# Tuning a minibinder against a PaaI family thioesterase

The target is a PaaI family thioesterase from Euzebyales, or possibly one domain of it.

Target sequence: MPTPEEVRRRFAGTPLYPLLGIALVEIEPDRVVAAMTAAAVHCNIDGVVHGGLYGLLADTAMGCAARTGQSAGSRNKTLEMSVDFFAGAAAGDRLRAEGVVTARAGRFAWAEATVTAAPGDEPPRPIGRARSLNYEVPSG

Starting binder sequence: MPRLIKLEVLEREGDRARVRVYFEGSEEPVEVEADVQISPGGNPIFVVIIPLDEDSLYVAAVEVDEDLNIVNVQPVRVYLEALRS

The two are predicted to dock like this:
């Protein structure tokens, strides 16, 4: 079974995450928190964070959470994801997605995530929610 | 996507069960083996995997209360092609 170190290593090998400033800040069995600080590069011309990033951040957290219960050498594949958008976020906001596995059966893992934003040093508020079905693709 | 409207437990041994699943608009239920887990709220979750057609599966986590009333269903149509790579 992958350790937190193995989950971090595979995460770190993916160039997209450092490019966008996404990091894993908590890794526990069936629970992973991913975070980023919004900047101009994440936003439209009006400084509003692109909604697709809620999905990316949430999928990162949920997929890594699913990984904590998968075999070493396997990889996770998101088969389906849905995202509810509650509120916007702006450049400077600290964004978090808490991904939690809610059920596992065979190679399938269901996960949910909450997405929050915290302006400055203010308390976080919910801005979105996601659900996904994840699948363990075996090593070849 | 078919809508699951009822689930009956025919027998259960630990984290496995044989269940009968009813879909809206279908006269015949489907009997299938299910994995059983407990939700954070204490309700059982039955995970069922049922062939839909030659290309896809109905995959669902079905949460029920103590009386087997459906509380939540998280169904996904899973294409077999997606599982091969």
């Amino acid at each position: 079974m992958p350790t937190p170190e193995e989950v971090r290593r595979r995460f770190a090998g993916t160039p997209l995450y450092p490019l966008l400033g996404i990091a894993l800040v908590e890794i526990e069995p069936d629970r992973v928190v991913a975070a980023m600080t919004a900047a101009a590069v994440h936003c439209n011309i009006d400084g509003v964070v692109h909604g697709g990033l809620y999905g990316l951040l949430a999928d990162t957290a949920m997929g890594c959470a699913a990984r904590t219960g998968q075999s070493a050498g396997s990889r996770n594949k998101t088969l389906e994801m849905s995202v509810d958008f509650f509120a916007g976020a702006a450049a400077g906001d600290r964004l978090r997605a808490e991904g939690v596995v809610t059920a596992r059966a065979g190679r399938f893992a269901w996960a949910e995530a909450t997405v929050t934003a915290a302006p400055g040093d203010e308390p976080p508020r919910p801005i979105g929610r996601a659900r996904s079905l994840n699948y363990e693709v075996p090593s070849g | 996507m078919p809508r699951l409207i009822k689930l009956e437990v025919l027998e259960r041994e630990g984290d496995r069960a044989r269940v009968r699943v009813y879909f809206e608009g279908s006269e015949e239920p489907v009997e299938v083996e299910a994995d059983v887990q407990i939700s954070p709220g204490g309700n059982p979750i039955f995970v069922v995997i049922i062939p839909l057609d030659e290309d896809s599966l109905y995959v669902a986590a079905v949460e029920v209360d103590e009386d087997l009333n459906i509380v939540n269903v998280q169904p996904v149509r899973v294409y077999l092609e997606a599982l091969r790579s």

Nothing here has been measured in the laboratory: all structures and all effects on binding are computed predictions.

## 1. P to K at position 40

Binder residue P40 lies in a loop and makes no lasting contact with the target. With lysine in its place, predicted affinity rises sharply, and this mutant becomes the running best.

K40 only grazes target V100, while binder I45 gains packing against target A103. These contacts hardly explain so large a gain. Removing proline's backbone constraint may let the loop and nearby strand settle differently.

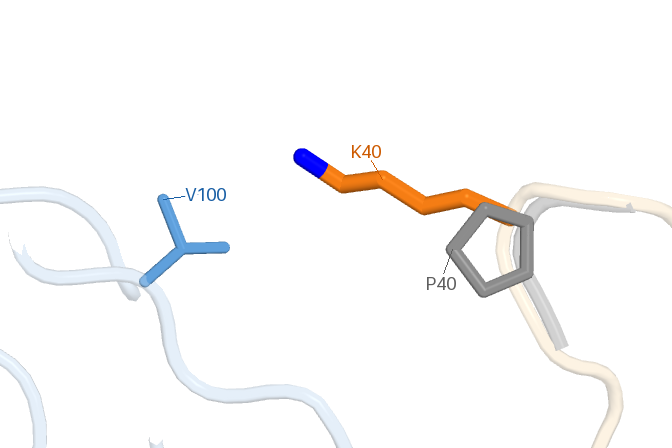
P to K at position 40 beside target V100, with the old side chain gray, the new one orange and target residues blue. Throughout, dashed lines are the polar contacts of just the one model drawn; the text goes by what most predictions agree on, which may be fewer bonds.

## 2. D to P at position 35, A to I at 61, L to K at 83 and S to A at 85

In the binder's strands, D35 rests on target A105 and A61 on target W110. Helix residue L83 contacts target L79, F108 and Y135, and terminal S85 makes a backbone hydrogen bond to target R75. The calculation strongly disfavors the combination.

No reliable bound arrangement emerges. Proline in a strand and a charge against a hydrophobic patch are plausible liabilities, but neither is tested alone.

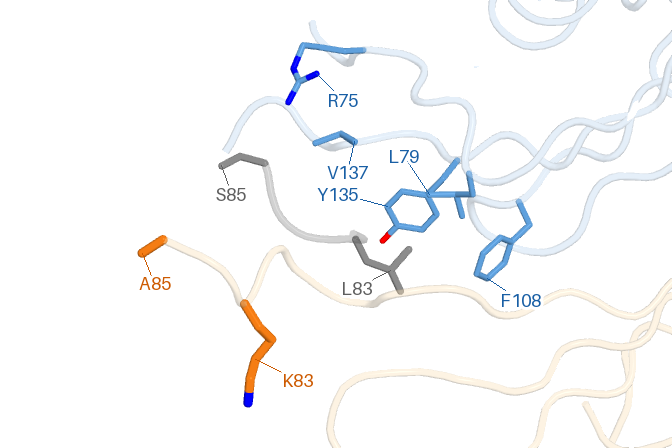
L to K at position 83 and S to A at 85, overlaid on the earlier design's pose, with target R75, L79, F108, Y135 and V137.

## 3. V to A at position 47

V47, in binder strand 4, sits against target A105 and W110. Alanine is expected to enhance affinity, and it joins K40 in the running best.

A47 retains the W110 contact. Binder I49 now reaches target A105 and binder V59 reaches target L133, although binder I45 loosens from target A103. Removing valine's branch next to the backbone probably lets neighboring side chains fit more closely.

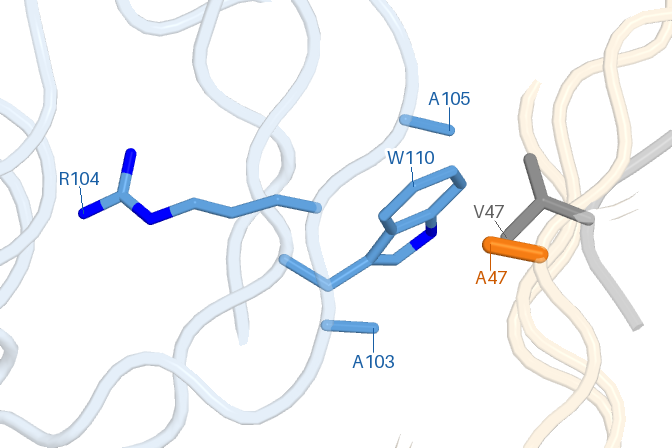
V to A at position 47, with target A103, R104, A105 and W110.

## 4. A to W at position 61

The methyl group of A61, in binder strand 5, touches target W110. The modelled interface deteriorates greatly with tryptophan.

W61 contacts target A103 as well as W110. However, binder I49 leaves target A105, and binder Q74 loses its packing and backbone hydrogen bond with W110. The large, rigid ring may wedge the surfaces apart.

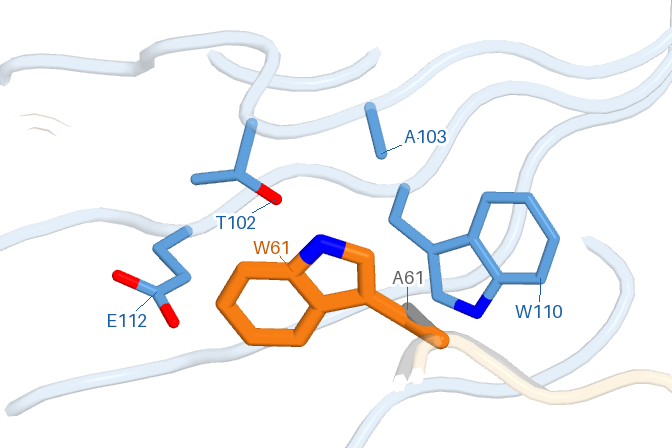
A to W at position 61, with target T102, A103, W110 and E112.

## 5. A to W at position 60

A60, on the same binder strand, only brushes target W110. Predicted affinity is much lower for this mutant.

W60 is no better engaged. Binder L57 picks up target F108 as binder V59 loses it, and both the I49 contact with target A105 and the Q74 backbone bond to target W110 disappear. Because side chains alternate along a strand, position 60 probably faces away from the target, where bulk could distort the binder itself.

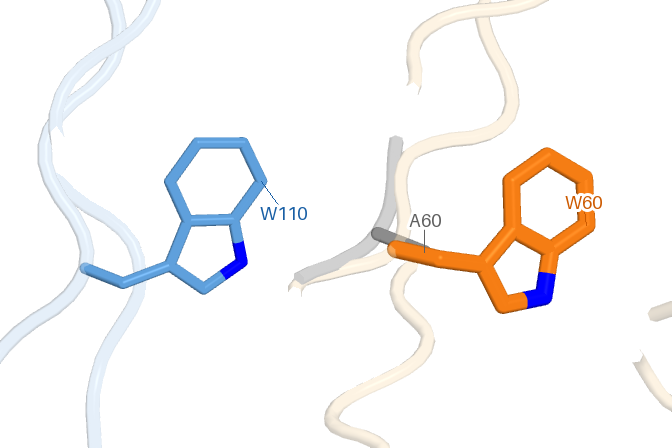
A to W at position 60, with target W110.

## 6. Q to K at position 74

Q74, in binder strand 6, lies against target W110 and forms a backbone hydrogen bond with it. Lysine is expected to reduce affinity.

K74 gives up those interactions and lies against target R131 instead. Both side chains are positive, so repulsion likely adds to the cost of leaving W110.

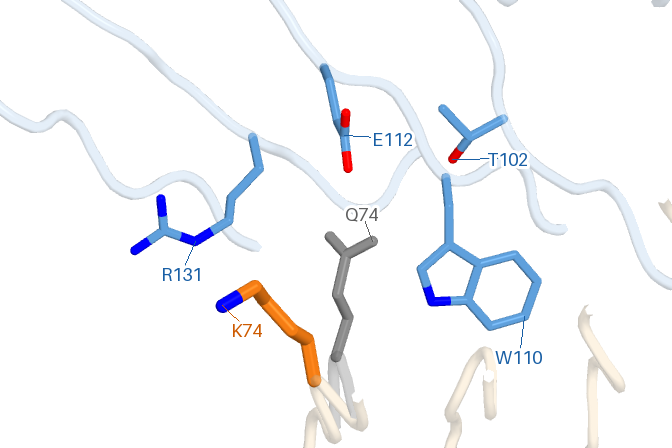
Q to K at position 74, with target T102, W110, E112 and R131.

## 7. A to L at position 61

Here leucine replaces binder A61, which rests on target W110. Predicted affinity is essentially unchanged, and the running best keeps alanine.

L61 touches target A103 and W110. Binder Q37 shifts its hydrogen bond from the backbone of target R104 to that of T102, and binder Q74 loses its W110 interactions. The added packing may offset these losses, with leucine fitting more easily than tryptophan.

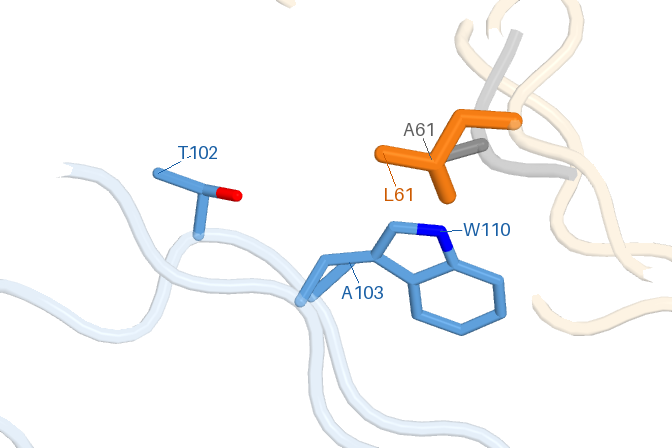
A to L at position 61, with target T102, A103 and W110.

## 8. Q to E at position 37

In binder strand 3, Q37 contacts target A103 and hydrogen-bonds to the backbone of target R104. With glutamate, predicted affinity falls.

E37 preserves the packing but not the bond. Glutamine's amide can donate a hydrogen bond to a backbone carbonyl, whereas the similarly shaped carboxylate cannot, which probably explains the difference.

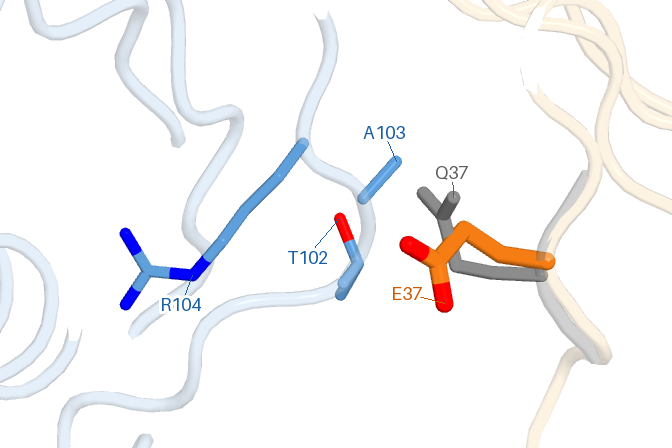
Q to E at position 37, with target T102, A103 and R104.

## 9. A to W at position 47

Binder A47 lies against target W110. Tryptophan at this strand position is heavily disfavored by the calculation.

The model cannot place the mutant with confidence, so there are no new contacts to interpret. A reasonable guess is that the indole ring finds no room beside W110.

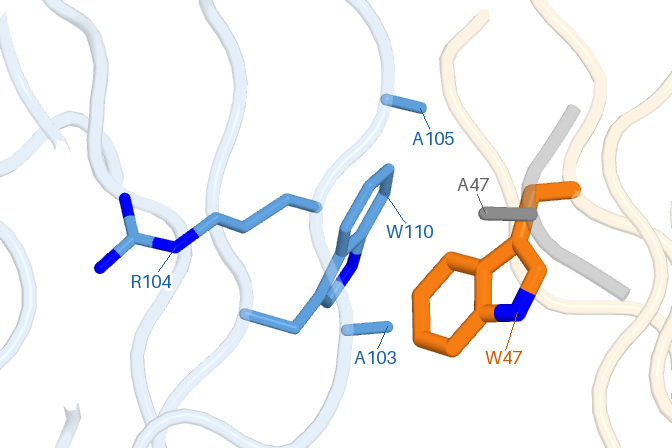
A to W at position 47, with target A103, R104, A105 and W110.

## 10. A to F at position 60

Phenylalanine replaces binder A60, which has only a glancing contact with target W110. Predicted affinity is lower.

F60 remains just as marginal, and the contacts do not explain the decline. Crowding within the binder would fit both this result and the heavier penalty for the larger tryptophan.

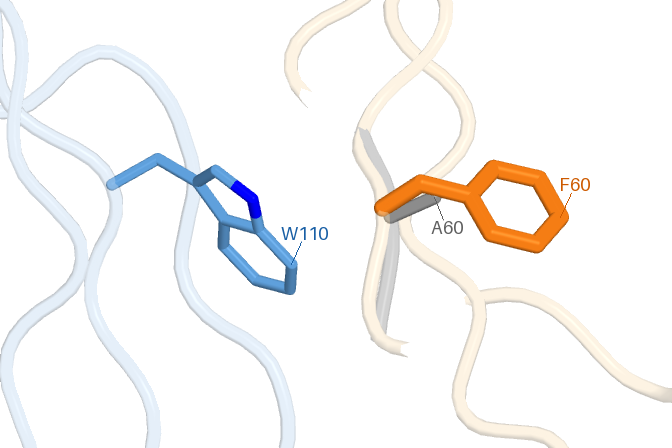
A to F at position 60, with target W110.

## 11. A to M at position 47

This change lengthens binder A47, whose partner is target W110. Predicted affinity holds about level, so alanine stays.

M47 spans target A103, A105 and W110. Binder Q37 gains a hydrogen bond to the backbone of target T102, while binder I49 loses A105. Size alone therefore does not seem to govern this position: a flexible, unbranched chain may bend into space that a ring cannot use.

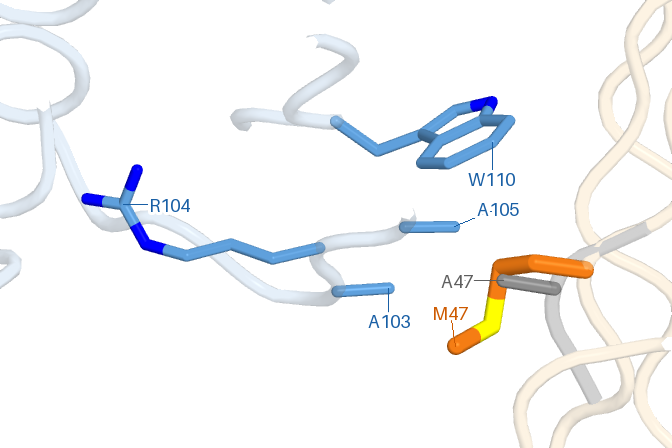
A to M at position 47, with target A103, R104, A105 and W110.

## 12. Q to I at position 37

Binder Q37 provides packing against target A103 and a hydrogen bond to the target R104 backbone. Isoleucine is expected to reduce affinity substantially.

I37 still touches A103, but its side chain cannot hydrogen-bond, and binder Q74 also loses its backbone bond to target W110. Branching near the backbone may disturb how the sheet sits, making this change costlier than glutamate.

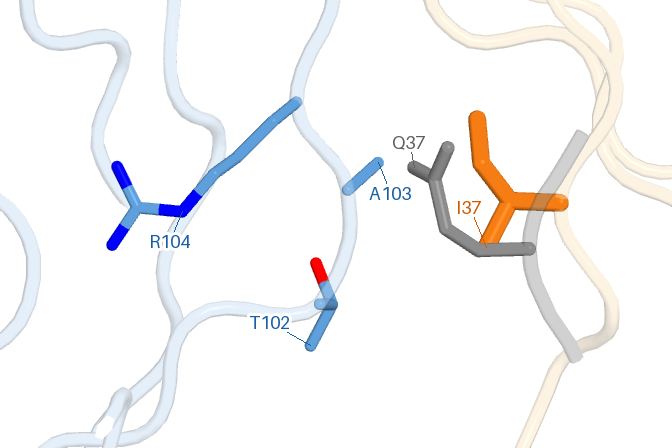
Q to I at position 37, with target T102, A103 and R104.

## 13. I to Y at position 45

I45, in binder strand 4, skims target T102 and A103. On changing it to tyrosine, predicted affinity falls steeply.

Y45 scarcely reaches A103. Binder I49 parts from target A105, and the backbone bond between binder Q74 and target W110 is lost. The ring may shift the binder without supplying useful packing of its own.

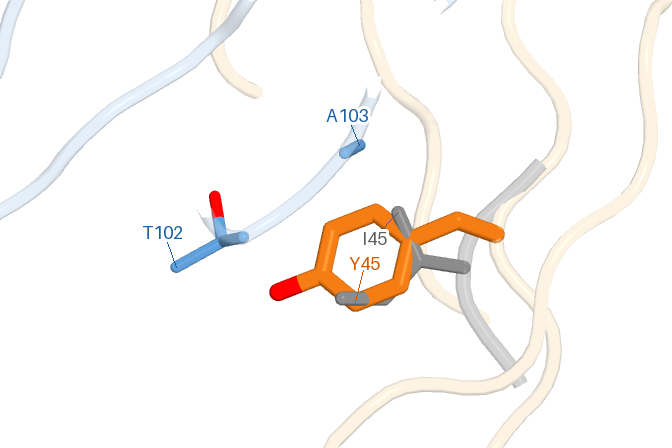
I to Y at position 45, with target T102 and A103.

## 14. L to Y at position 83

From the binder's helix, L83 nestles among target L79, F108 and Y135. The modelled interface deteriorates markedly in this mutant.

Y83 leaves that patch and only brushes target K77. The backbone bonds from binder A82 to target K77 and from binder Q74 to target W110 both go, although binder L57 and L80 gain contact with target F108 and Y135, respectively. Tyrosine seems too bulky or polar for leucine's site.

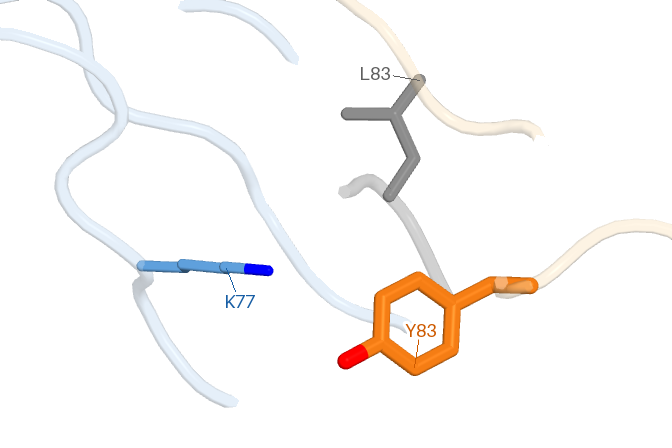
L to Y at position 83, with the old binder overlaid on the new pose beside target K77.

## 15. L to V at position 83

Valine shortens the binder side chain that meets target L79, F108 and Y135. The calculation disfavors this change.

V83 keeps L79 and Y135 but no longer reaches F108. Hydrophobic character is apparently not enough, and leucine's extra length probably helps it cover the patch.

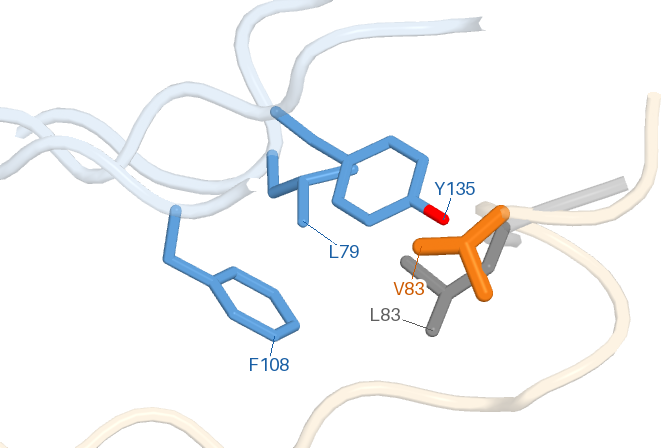
L to V at position 83, with target L79, F108 and Y135.

## 16. A to F at position 47

A phenyl ring is added to binder A47, which sits on target W110. Predicted affinity is far lower.

F47 contacts target A103 and W110, and binder S85 gains a backbone bond to target R75. Meanwhile, binder A61 comes off W110, and binder Q37 and Q74 lose their hydrogen bonds to target R104 and W110, respectively. As suspected for tryptophan, a rigid ring seems to push its neighbors out of place.

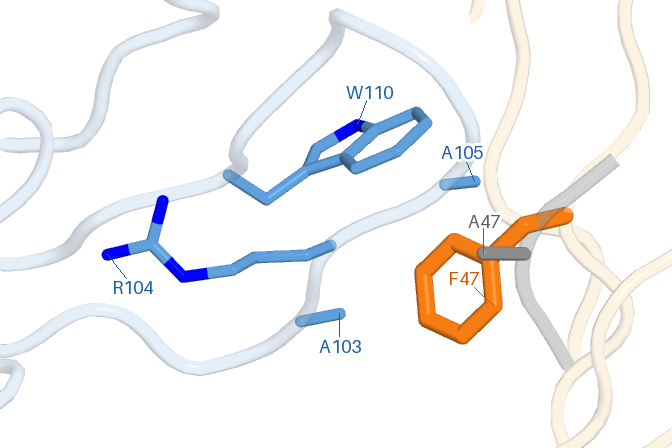
A to F at position 47, with target A103, R104, A105 and W110.

## 17. A to Q at position 47, I to A at 49, A to H at 60 and L to F at 83

Binder A47 contacts target W110, which binder A60 merely grazes. Strand residue I49 covers target A105 and F108, and helix residue L83 meets target L79, F108 and Y135. Together, the changes are expected to reduce affinity greatly.

The model finds no dependable pose. Lost packing at 49 and added bulk elsewhere could all contribute, but their effects cannot be separated.

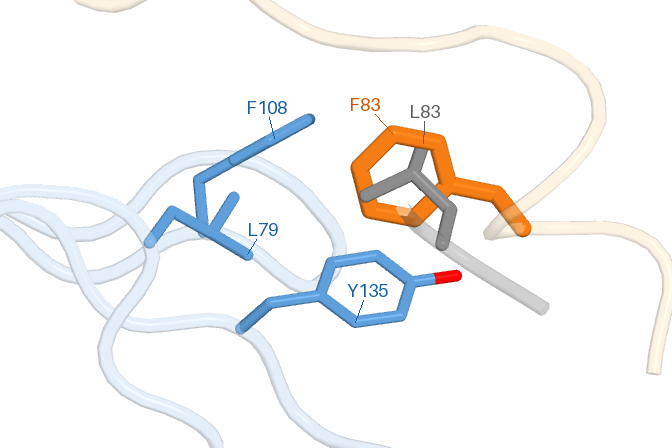
L to F at position 83, with target L79, F108 and Y135.

## 18. Q to Y at position 37, N to D at 72, V to A at 76 and S to Q at 85

Binder Q37 touches target A103 and bonds to the target R104 backbone. In binder strand 6, N72 has no stable partner, while V76 rests on target E80 and L133. Binder S85 lightly touches target R75 and V137. The modelled interface improves, and this mutant becomes the running best.

Y37 trades the hydrogen bond for packing along both A103 and R104. D72 forms a salt bridge with target R131, A76 only skims valine's partners, and Q85 makes a backbone bond to R75. Binder L57 gains target F108, and binder Q74 bonds to the backbone of target S132. Charge pairing and broader packing are plausible causes, but no single change can be credited.

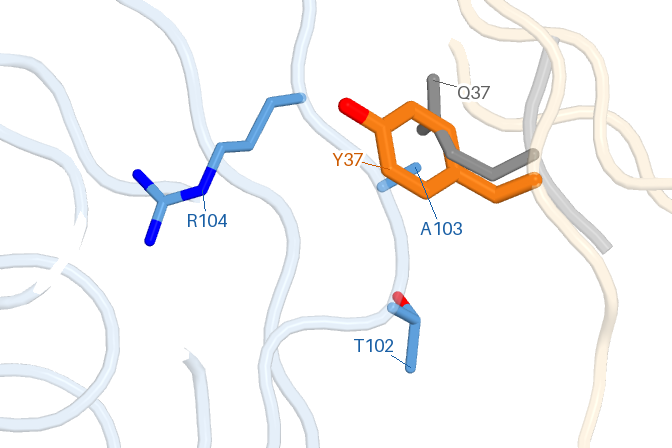
Q to Y at position 37, with target T102, A103 and R104.

## The resulting design and what the target wants

Mutant 18 is the best design overall, with a confidently modelled interface and much higher predicted affinity than the start. Its accumulated changes are Y37, K40, A47, D72, A76 and Q85.

Final binder sequence: MPRLIKLEVLEREGDRARVRVYFEGSEEPVEVEADVYISKGGNPIFAVIIPLDEDSLYVAAVEVDEDLNIVDVQPARVYLEALRQ

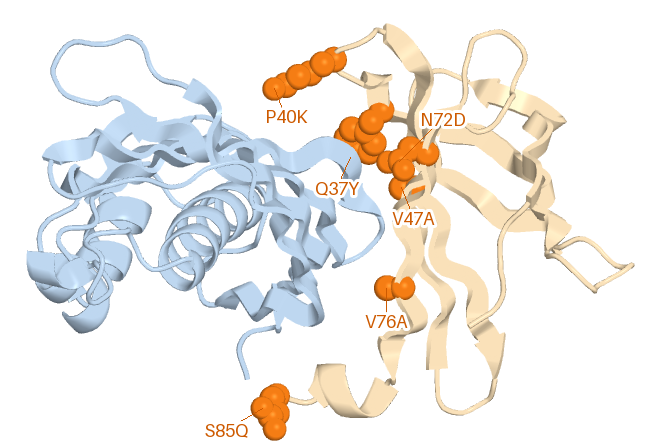
The whole final complex, with the target pale blue, the binder pale orange and side chains that differ from the start as orange spheres.

The predictions favor a low, hydrophobic binder face over target W110 and F108, built from A47, I49, L57, V59 and A61, with binder V78 reaching target L79 and F108. Alanine suits positions 47 and 61, although methionine at 47 and leucine at 61 are each tolerated. At binder position 83, leucine is favored over valine or tyrosine for covering target L79, F108 and Y135.

Around this core, the predictions favor lysine over proline at binder position 40, and glutamine at 74, where it engages target W110 and S132. Backbone bonds from binder A82 and Q85 reach target K77 and R75. Binder Y37 along target R104 and binder D72 opposite target R131 are supported only as part of a combination.

The calculation disfavors aromatic replacements at binder positions 45, 47, 60 and 61, a positive charge at 74 beside target R131, and changes at 37 that surrender the hydrogen bond without adding packing.